# Editing a minibinder against a bacterial methyltransferase domain

The target is a bacterial methylated-DNA-[protein]-cysteine S-methyltransferase DNA binding domain-containing protein.

Target sequence: MSNNLKDASLYERIYAVVRQIPAGKVSTYGQVAEIVGGGCTAREVGYAMAALKVDDLATPWQRVINAKGEISPRGGEGPTRQRVLLEREGVTFNEQGRVDFNQVGWDGPLWEWLEEHQFNPAPTLRNKNKSQGDQLSLF

Starting binder: NHETEPERNAREFKEFLEEYMRQHGVDPEAASKPETEAAEERADTLLNEAMLMWIEMVDERALRNQ

Backbone model:
């Protein structure tokens, strides 16, 4: 009997990674895709989140947001369900509807868990925008 | 022959996203393999917008059925 995620379907691997995101932390579509590896794309992570059954309470889809840390880039007529759920977990948003990845960005699962299931290390979200190195690899 | 709920949800979202991209002048095929950083960023933005709209539609139904 294999309880190893390396043989699981793409969606099952995505869900397993997302389930590791702790309450009060957030990941991005891209971070999840990089952890899963094997050519997984941010779009496929989105498909997996959309595929969840309405009553799936085990997979914290609300903790997966875009790379800018935004939830409601348009409309702005009131908090989305995703924002409400994240605020209940202690996540705060600035005036532009963005989180602060230095405070709430997920560092990824423990390395032992990643190695056991043949996932990749999480790219850091802390001190980070798309280049993290806005200040670059000067060091 | 019968499609499961997750399979239907994934197919419906895929169709929703592709139509959303076309409405914003983006070819969904090209967006799946962006050739520039700017194209990648645009695809990510449209994905996020579509996903937020989709989740709210699903969550709105669930809230009403509580």
């Amino acid at each position: 009997m294999s309880n190893n995620l390396k043989d699981a379907s793409l969606y099952e691997r995505i869900y397993a990674v997302v389930r590791q995101i702790p309450a009060g932390k957030v990941s991005t579509y891209g971070q999840v895709a990089e952890i899963v590896g094997g050519g997984c794309t941010a779009r496929e992570v989105g498909y997996a989140m959309a595929a969840l059954k309405v009553d799936d309470l085990a997979t914290p889809w609300q903790r997966v947001i875009n790379a800018k840390g935004e939830i409601s880039p348009r409309g702005g007529e009131g908090p989305t369900r995703q924002r409400v759920l994240l605020e209940r977990e202690g996540v705060t948003f600035n005036e532009q509807g963005r989180v602060d990845f230095n405070q709430v960005g997920w560092d990824g699962p423990l390395w032992e868990w990643l190695e056991e299931h043949q996932f990749n290390p999480a790219p850091t979200l802390r001190n980070k925008n798309k280049s993290q190195g806005d200040q670059l690899s000067l060091f | 022959n019968h499609e499961t709920e997750p399979e239907r949800n994934a197919r419906e979202f895929k169709e929703f996203l592709e139509e959303y991209m076309r409405q914003h002048g983006v070819d969904p095929e090209a967006a799946s393999k962006p050739e520039t950083e700017a194209a990648e960023e645009r695809a990510d933005t449209l994905l996020n917008e579509a996903m937020l709209m989709w989740i709210e539609m699903v969550d709105e139904r669930a809230l009403r059925n509580q």

All structures here are computed, and the effects on binding are estimates that no experiment has checked.

## Step 1: L17K/V58A

Q: Does L17K/V58A improve or worsen binding?

A: It worsens predicted binding. Binder L17, in helix 1, rests against target R43, and binder V58, in helix 3, against target V54. Lysine may repel the arginine and alanine may lack reach, but the variant cannot be placed reliably. The starting design remains the incumbent, the best design so far, and only an improvement replaces it.

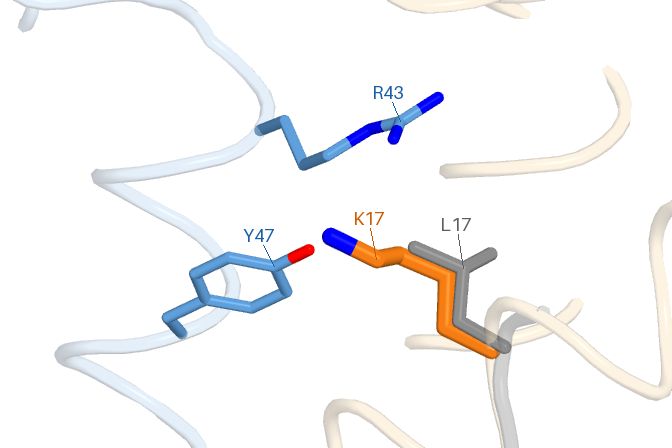
L17K overlaid on the earlier pose, with the old side chain gray, the new one orange, and target R43 and Y47 blue. In every panel, a dashed line is a polar contact in that particular model; the text follows the consensus of the predictions, so the two can differ.

## Step 2: Y20E

Q: Does Y20E sacrifice binding strength?

A: No, predicted strength is preserved. Binder Y20, in helix 1, only grazes target R74, and glutamate finds no lasting partner. Binder E49 and V58 also lose packing against the target, at no evident cost. The incumbent stays.

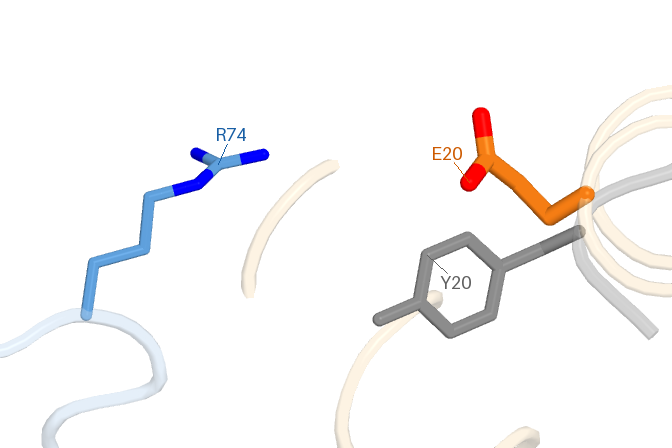
Y20E beside target R74.

## Step 3: W54T

Q: Is W54T tolerated without loss of affinity?

A: Yes, with predicted affinity about unchanged. Tryptophan and threonine both touch target A50 from helix 3, suggesting that this contact does not need a large ring. The incumbent keeps W54.

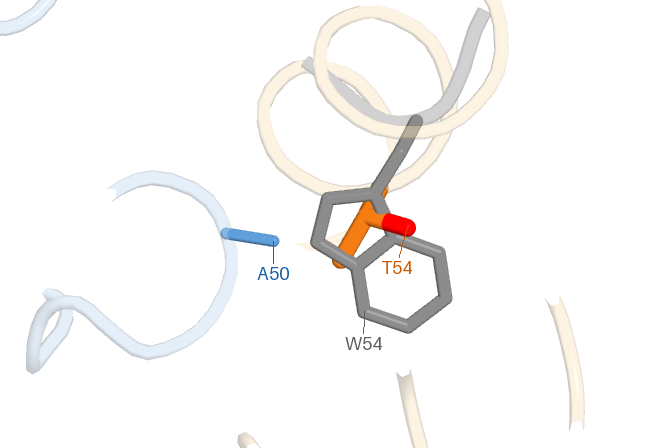
W54T beside target A50.

## Step 4: I55R

Q: Can you tell whether I55R improves or worsens binding?

A: It greatly improves predicted binding. Binder I55, in helix 3, leans on target W61. Arginine keeps that contact and adds a hydrogen bond to the backbone of target L52. Its long carbon stem probably stands in for isoleucine while its polar tip reaches a backbone oxygen. I55R joins the incumbent.

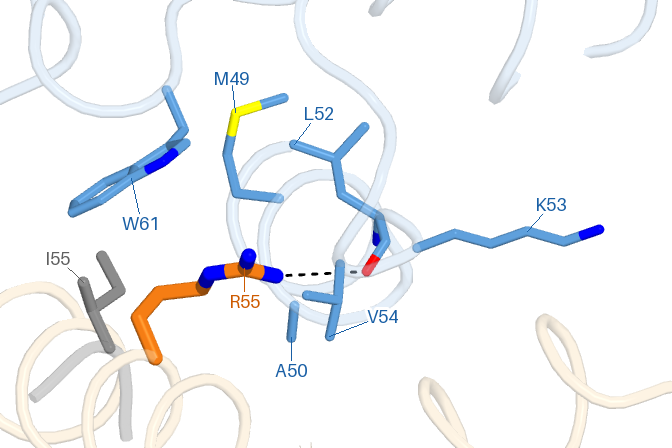
I55R with target M49, A50, L52, K53, V54 and W61.

## Step 5: E41R/D44L

Q: Does E41R/D44L give up binding strength?

A: Yes, predicted strength falls. In helix 3, binder D44 touches target N66 and hydrogen-bonds to the backbone of target A67. Leucine cannot make that bond and lies against target A42 and R43 instead. E41R gives up a faint contact with target K68. Either edit could be responsible, and both are dropped.

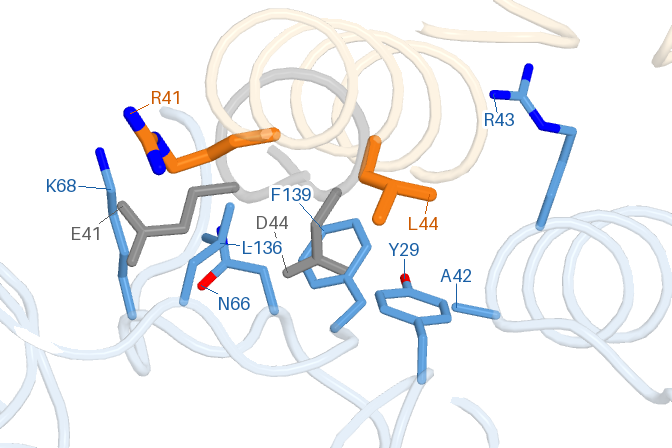
D44L and E41R with target residues including A42, R43, N66 and K68.

## Step 6: F13L

Q: Is F13L tolerated without loss of affinity?

A: No, predicted affinity drops sharply. The ring of binder F13, in helix 1, covers target G46, Y47 and A50. The variant has no trustworthy placement, so we can only infer that leucine covers this helical surface less well. F13 stays.

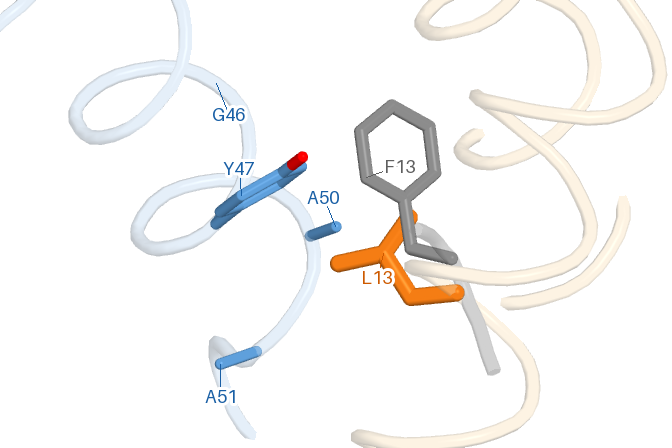
F13L overlaid on the earlier pose, with target G46, Y47, A50 and A51.

## Step 7: F13I/T45I/A62G

Q: Does F13I/T45I/A62G improve or worsen binding?

A: It worsens modeled binding. Binder I13 touches target A50 and A51 but misses G46 and Y47, which the ring reaches. In helix 3, position 45 remains marginal and A62G loses contact with target V54. New hydrogen bonds elsewhere do not compensate. The result fits a preference for F13, though the edits cannot be separated, and none is kept.

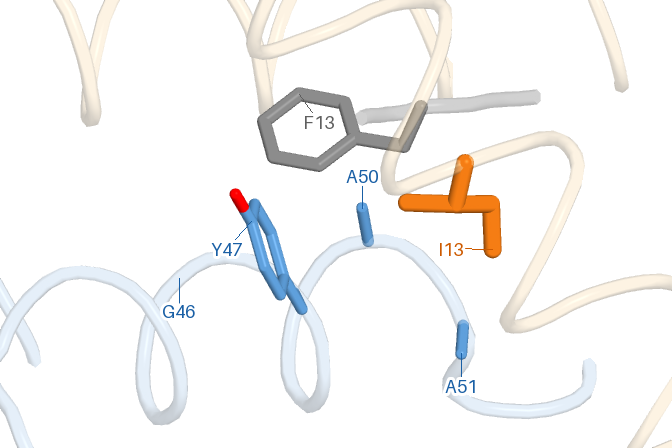
F13I with target G46, Y47, A50 and A51.

## Step 8: K14R/A38E

Q: Does K14R/A38E sacrifice binding strength?

A: No, computed strength holds. At binder position 14, in helix 1, arginine lies against target Y47 as lysine does, offering a similar long, positive side chain. Position 38, in helix 3, has no stable target contact either way. The incumbent stands.

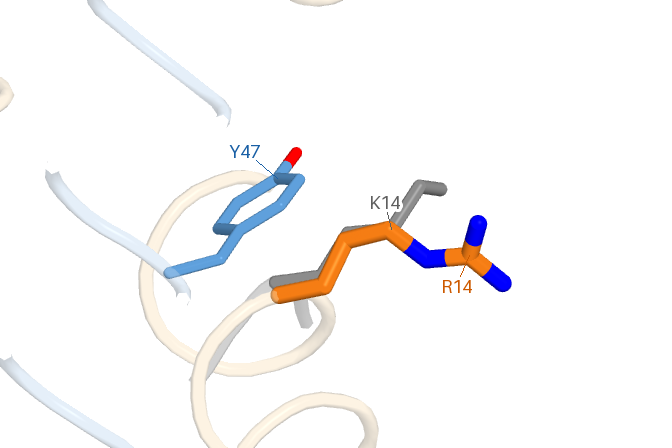
K14R beside target Y47.

## Step 9: K14L/E18W

Q: Can the binder take K14L/E18W without losing affinity?

A: No, it is predicted to lose affinity. In helix 1, binder L14 still meets target Y47, while W18 loses the glutamate's glancing contact with target R43. Other binder residues gain contacts, so the interface offers no clear explanation. Neither edit is kept.

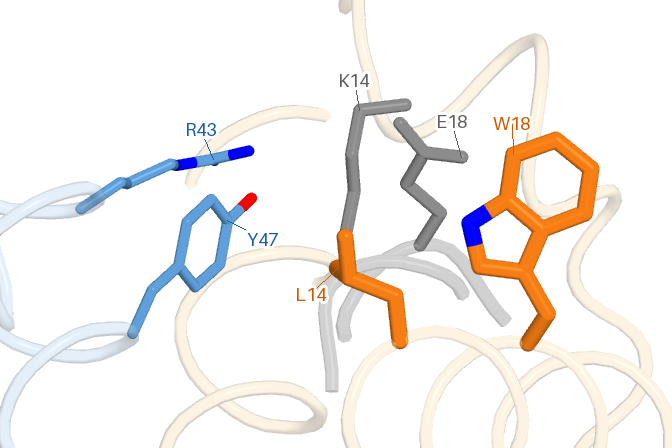
K14L and E18W with target R43 and Y47.

## Step 10: E41H

Q: Does E41H help or hurt binding?

A: It hurts predicted binding. Binder E41 only brushes target K68, and histidine makes no lasting contact. Attraction between opposite charges may matter even without close packing, which would also fit the result with E41R in step 5. E41 stays.

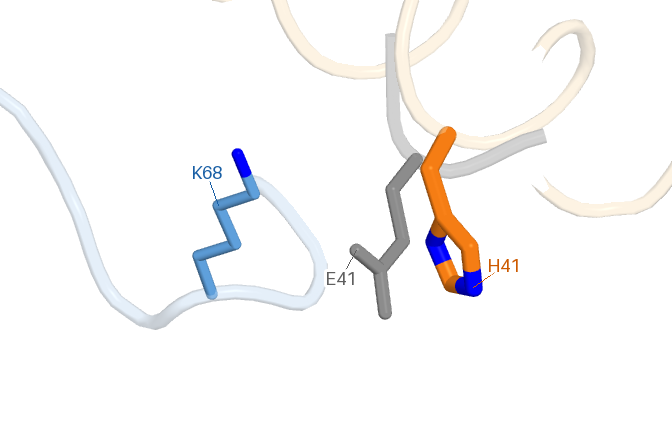
E41H beside target K68.

## Step 11: M51L/L52V

Q: Does M51L/L52V sacrifice binding strength?

A: No, predicted strength improves greatly. In helix 3, binder M51 touches target M49, whereas leucine also reaches target Y29 and A50. Binder V52 retains the contact with target Q82 and adds T80. Nearby, binder N48 gains hydrogen bonds to target Q82 and the N66 backbone. The more compact side chains may let the helix settle better, though neither can be credited alone. Both join the incumbent.

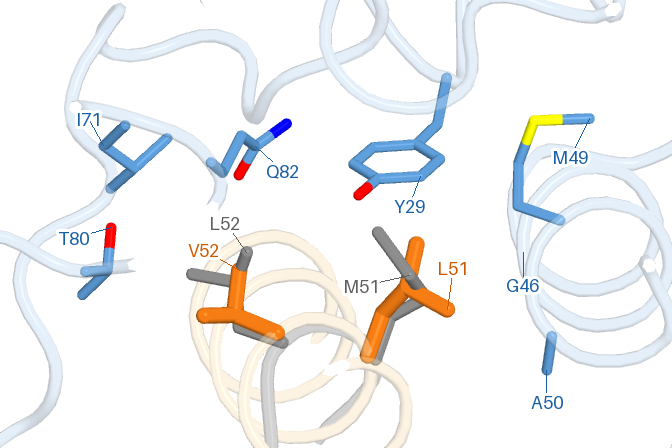
M51L and L52V with target residues including Y29, M49, A50, T80 and Q82.

## Step 12: L51I

Q: Is L51I tolerated without loss of affinity?

A: No, modeled affinity is lost. Isoleucine still touches target Y29 but trades M49 and A50 for G46, and binder M21 and P28 let go of target R43. Isoleucine is leucine's size but branches closer to the backbone, so shape is the likely problem. L51 stays.

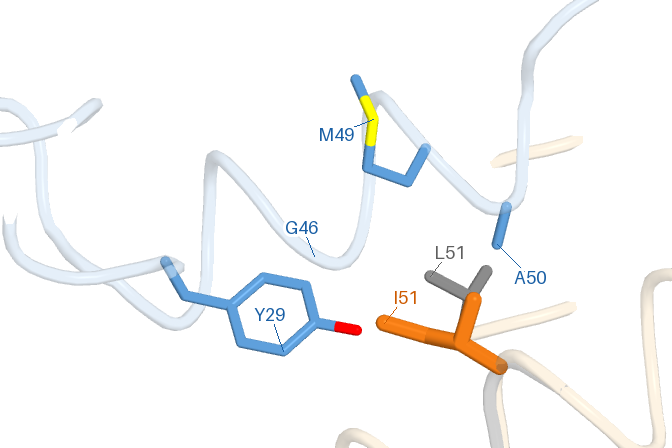
L51I with target Y29, G46, M49 and A50.

## Step 13: N9K/H24Y/A31D

Q: Can you tell whether N9K/H24Y/A31D improves or worsens binding?

A: It is expected to worsen it. In helix 1, N9K loses a hydrogen bond to the backbone of target A51, while H24Y preserves contact with target R74. In helix 2, A31D loses a bond from the binder's backbone to target R43. These missing bonds plausibly explain the decline, and the incumbent stands.

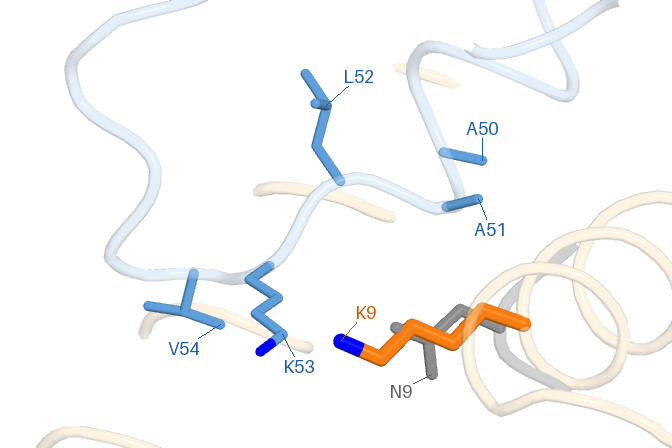
N9K with target A50 through V54.

## Step 14: E5W/D44G/N48Y

Q: Does E5W/D44G/N48Y cost binding strength?

A: Yes, the predicted cost is large. Binder N48, in helix 3, hydrogen-bonds to target Y29, Q82 and the N66 backbone. The bulkier tyrosine swaps that network for a bond to the backbone of target E70. D44G loses its hold on target N66 and A67, and E5W, in helix 1, removes a salt bridge to target K53. Any of these polar losses could contribute, and no edit is kept.

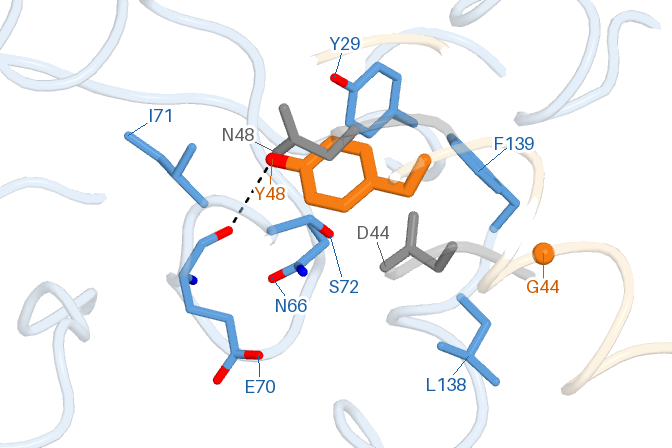
N48Y and D44G with target residues including Y29, N66, E70 and F139.

## Step 15: S32E/W54F/D59R

Q: Is S32E/W54F/D59R tolerated without loss of affinity?

A: Yes, and predicted affinity even improves. In helix 2, S32E turns a faint contact with target R43 into a salt bridge. In helix 3, binder F54 still touches target A50 but lacks tryptophan's hydrogen bond to its backbone. D59R replaces a salt bridge to target R81 with a close pairing of positive charges. S32E looks the most helpful chemically, but no variant isolates it. All three edits join the incumbent.

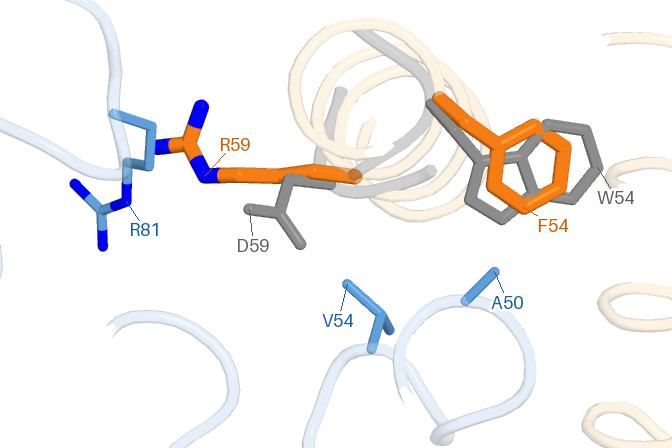
D59R and W54F with target A50, V54 and R81.

## Step 16: L17Q/L51G

Q: Does L17Q/L51G improve or worsen binding?

A: It makes predicted binding much worse. Glycine has no side chain to fill the space against target Y29, M49 and A50. L17Q leaves target R43 and hydrogen-bonds to target Y47, while binder M21 and P28 also lose R43. Lost packing at either site could matter, and both edits are dropped.

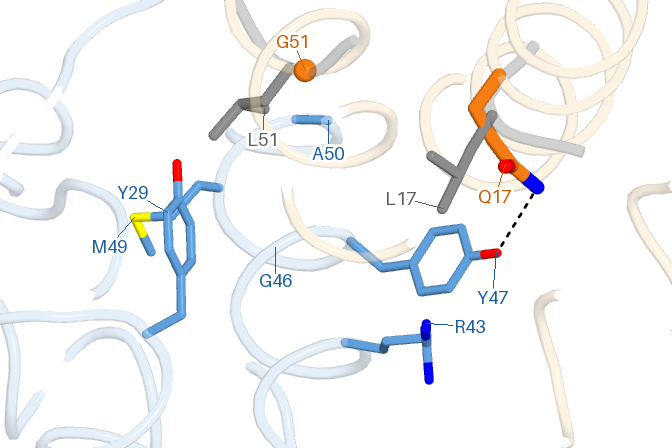
L51G and L17Q with target Y29, R43, G46, Y47, M49 and A50.

## Step 17: L17M/N48L

Q: Does L17M/N48L sacrifice binding strength?

A: Yes, computed strength falls steeply. Leucine at binder position 48 is close to asparagine in size but cannot form its side-chain hydrogen bonds. L17M exchanges target R43 for Y47, and the whole binder shifts. Together with step 14, this suggests that N48's polar network matters, although position 48 never changes alone. The incumbent stands.

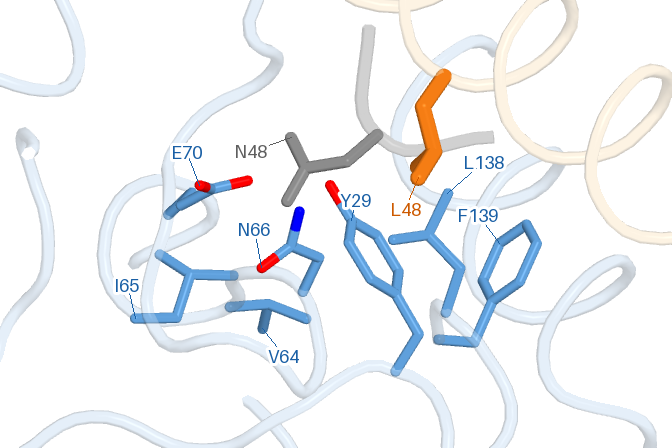
N48L with target residues including Y29, I65, N66 and F139.

## Step 18: P6Q/L51F

Q: Can the binder take P6Q/L51F without losing affinity?

A: Yes, predicted affinity is about the same. In helix 1, P6Q trades contact with target K53 for a hydrogen bond to target Y15. Binder F51 keeps target M49 and A50 and reaches W61 instead of Y29, while binder N48 loses part of its network. Gains and losses may cancel, and neither edit is carried forward.

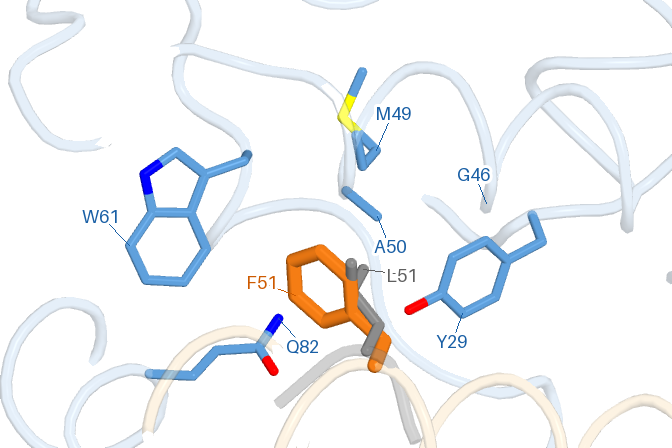
L51F with target residues including Y29, M49, A50 and W61.

## Step 19: E49D

Q: Does E49D improve or worsen binding?

A: Neither; the prediction looks neutral. In helix 3, the shorter aspartate keeps the hydrogen bond to target S72 but loses the packing against it. Binder M53 also leaves target R74, with little apparent effect. E49 stays.

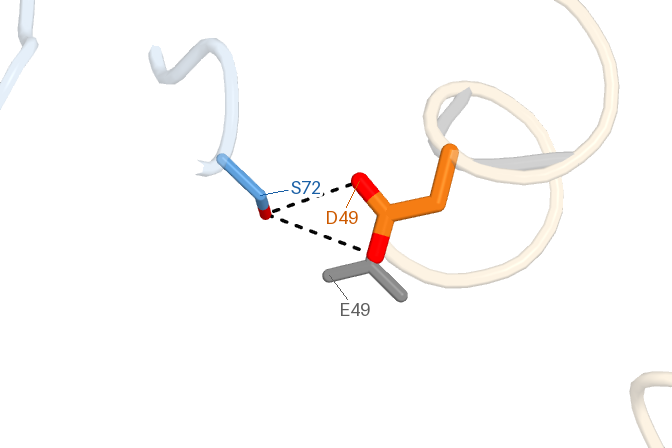
E49D beside target S72.

## What this target wants from a binder

The best design is the incumbent from step 15, carrying S32E/M51L/L52V/W54F/I55R/D59R. It is predicted to bind far better than the start, and its interface is modeled with confidence.

Final binder: NHETEPERNAREFKEFLEEYMRQHGVDPEAAEKPETEAAEERADTLLNEALVMFREMVRERALRNQ

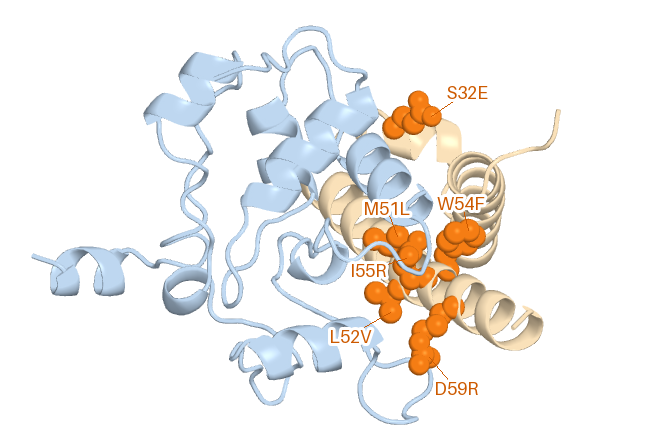
The final complex, with the target pale blue, the binder pale orange, and side chains that differ from the start as orange spheres.

On binder helix 3, the predictions favor arginine at 55, which lies against target W61 and bonds to the nearby target backbone. They also favor leucine at 51, against target Y29, M49 and A50, paired with valine at 52, against target T80 and Q82. Binder D44 and N48 appear to supply the short polar side chains that suit the target loop around N66.

On helices 1 and 2, the predictions favor the ring of binder F13 over target Y47 and A50. With less certainty, since the evidence comes from combined edits, they favor binder N9 bonding to the target backbone, and hydrophobic L17 and acidic E32 meeting target R43.

Binder positions 20, 49 and 54 tolerate the substitutions tried. The predictions argue against replacing F13 with leucine or isoleucine, putting isoleucine or glycine at 51, removing the acid at 41, or giving up the hydrogen bonds of D44 and N48.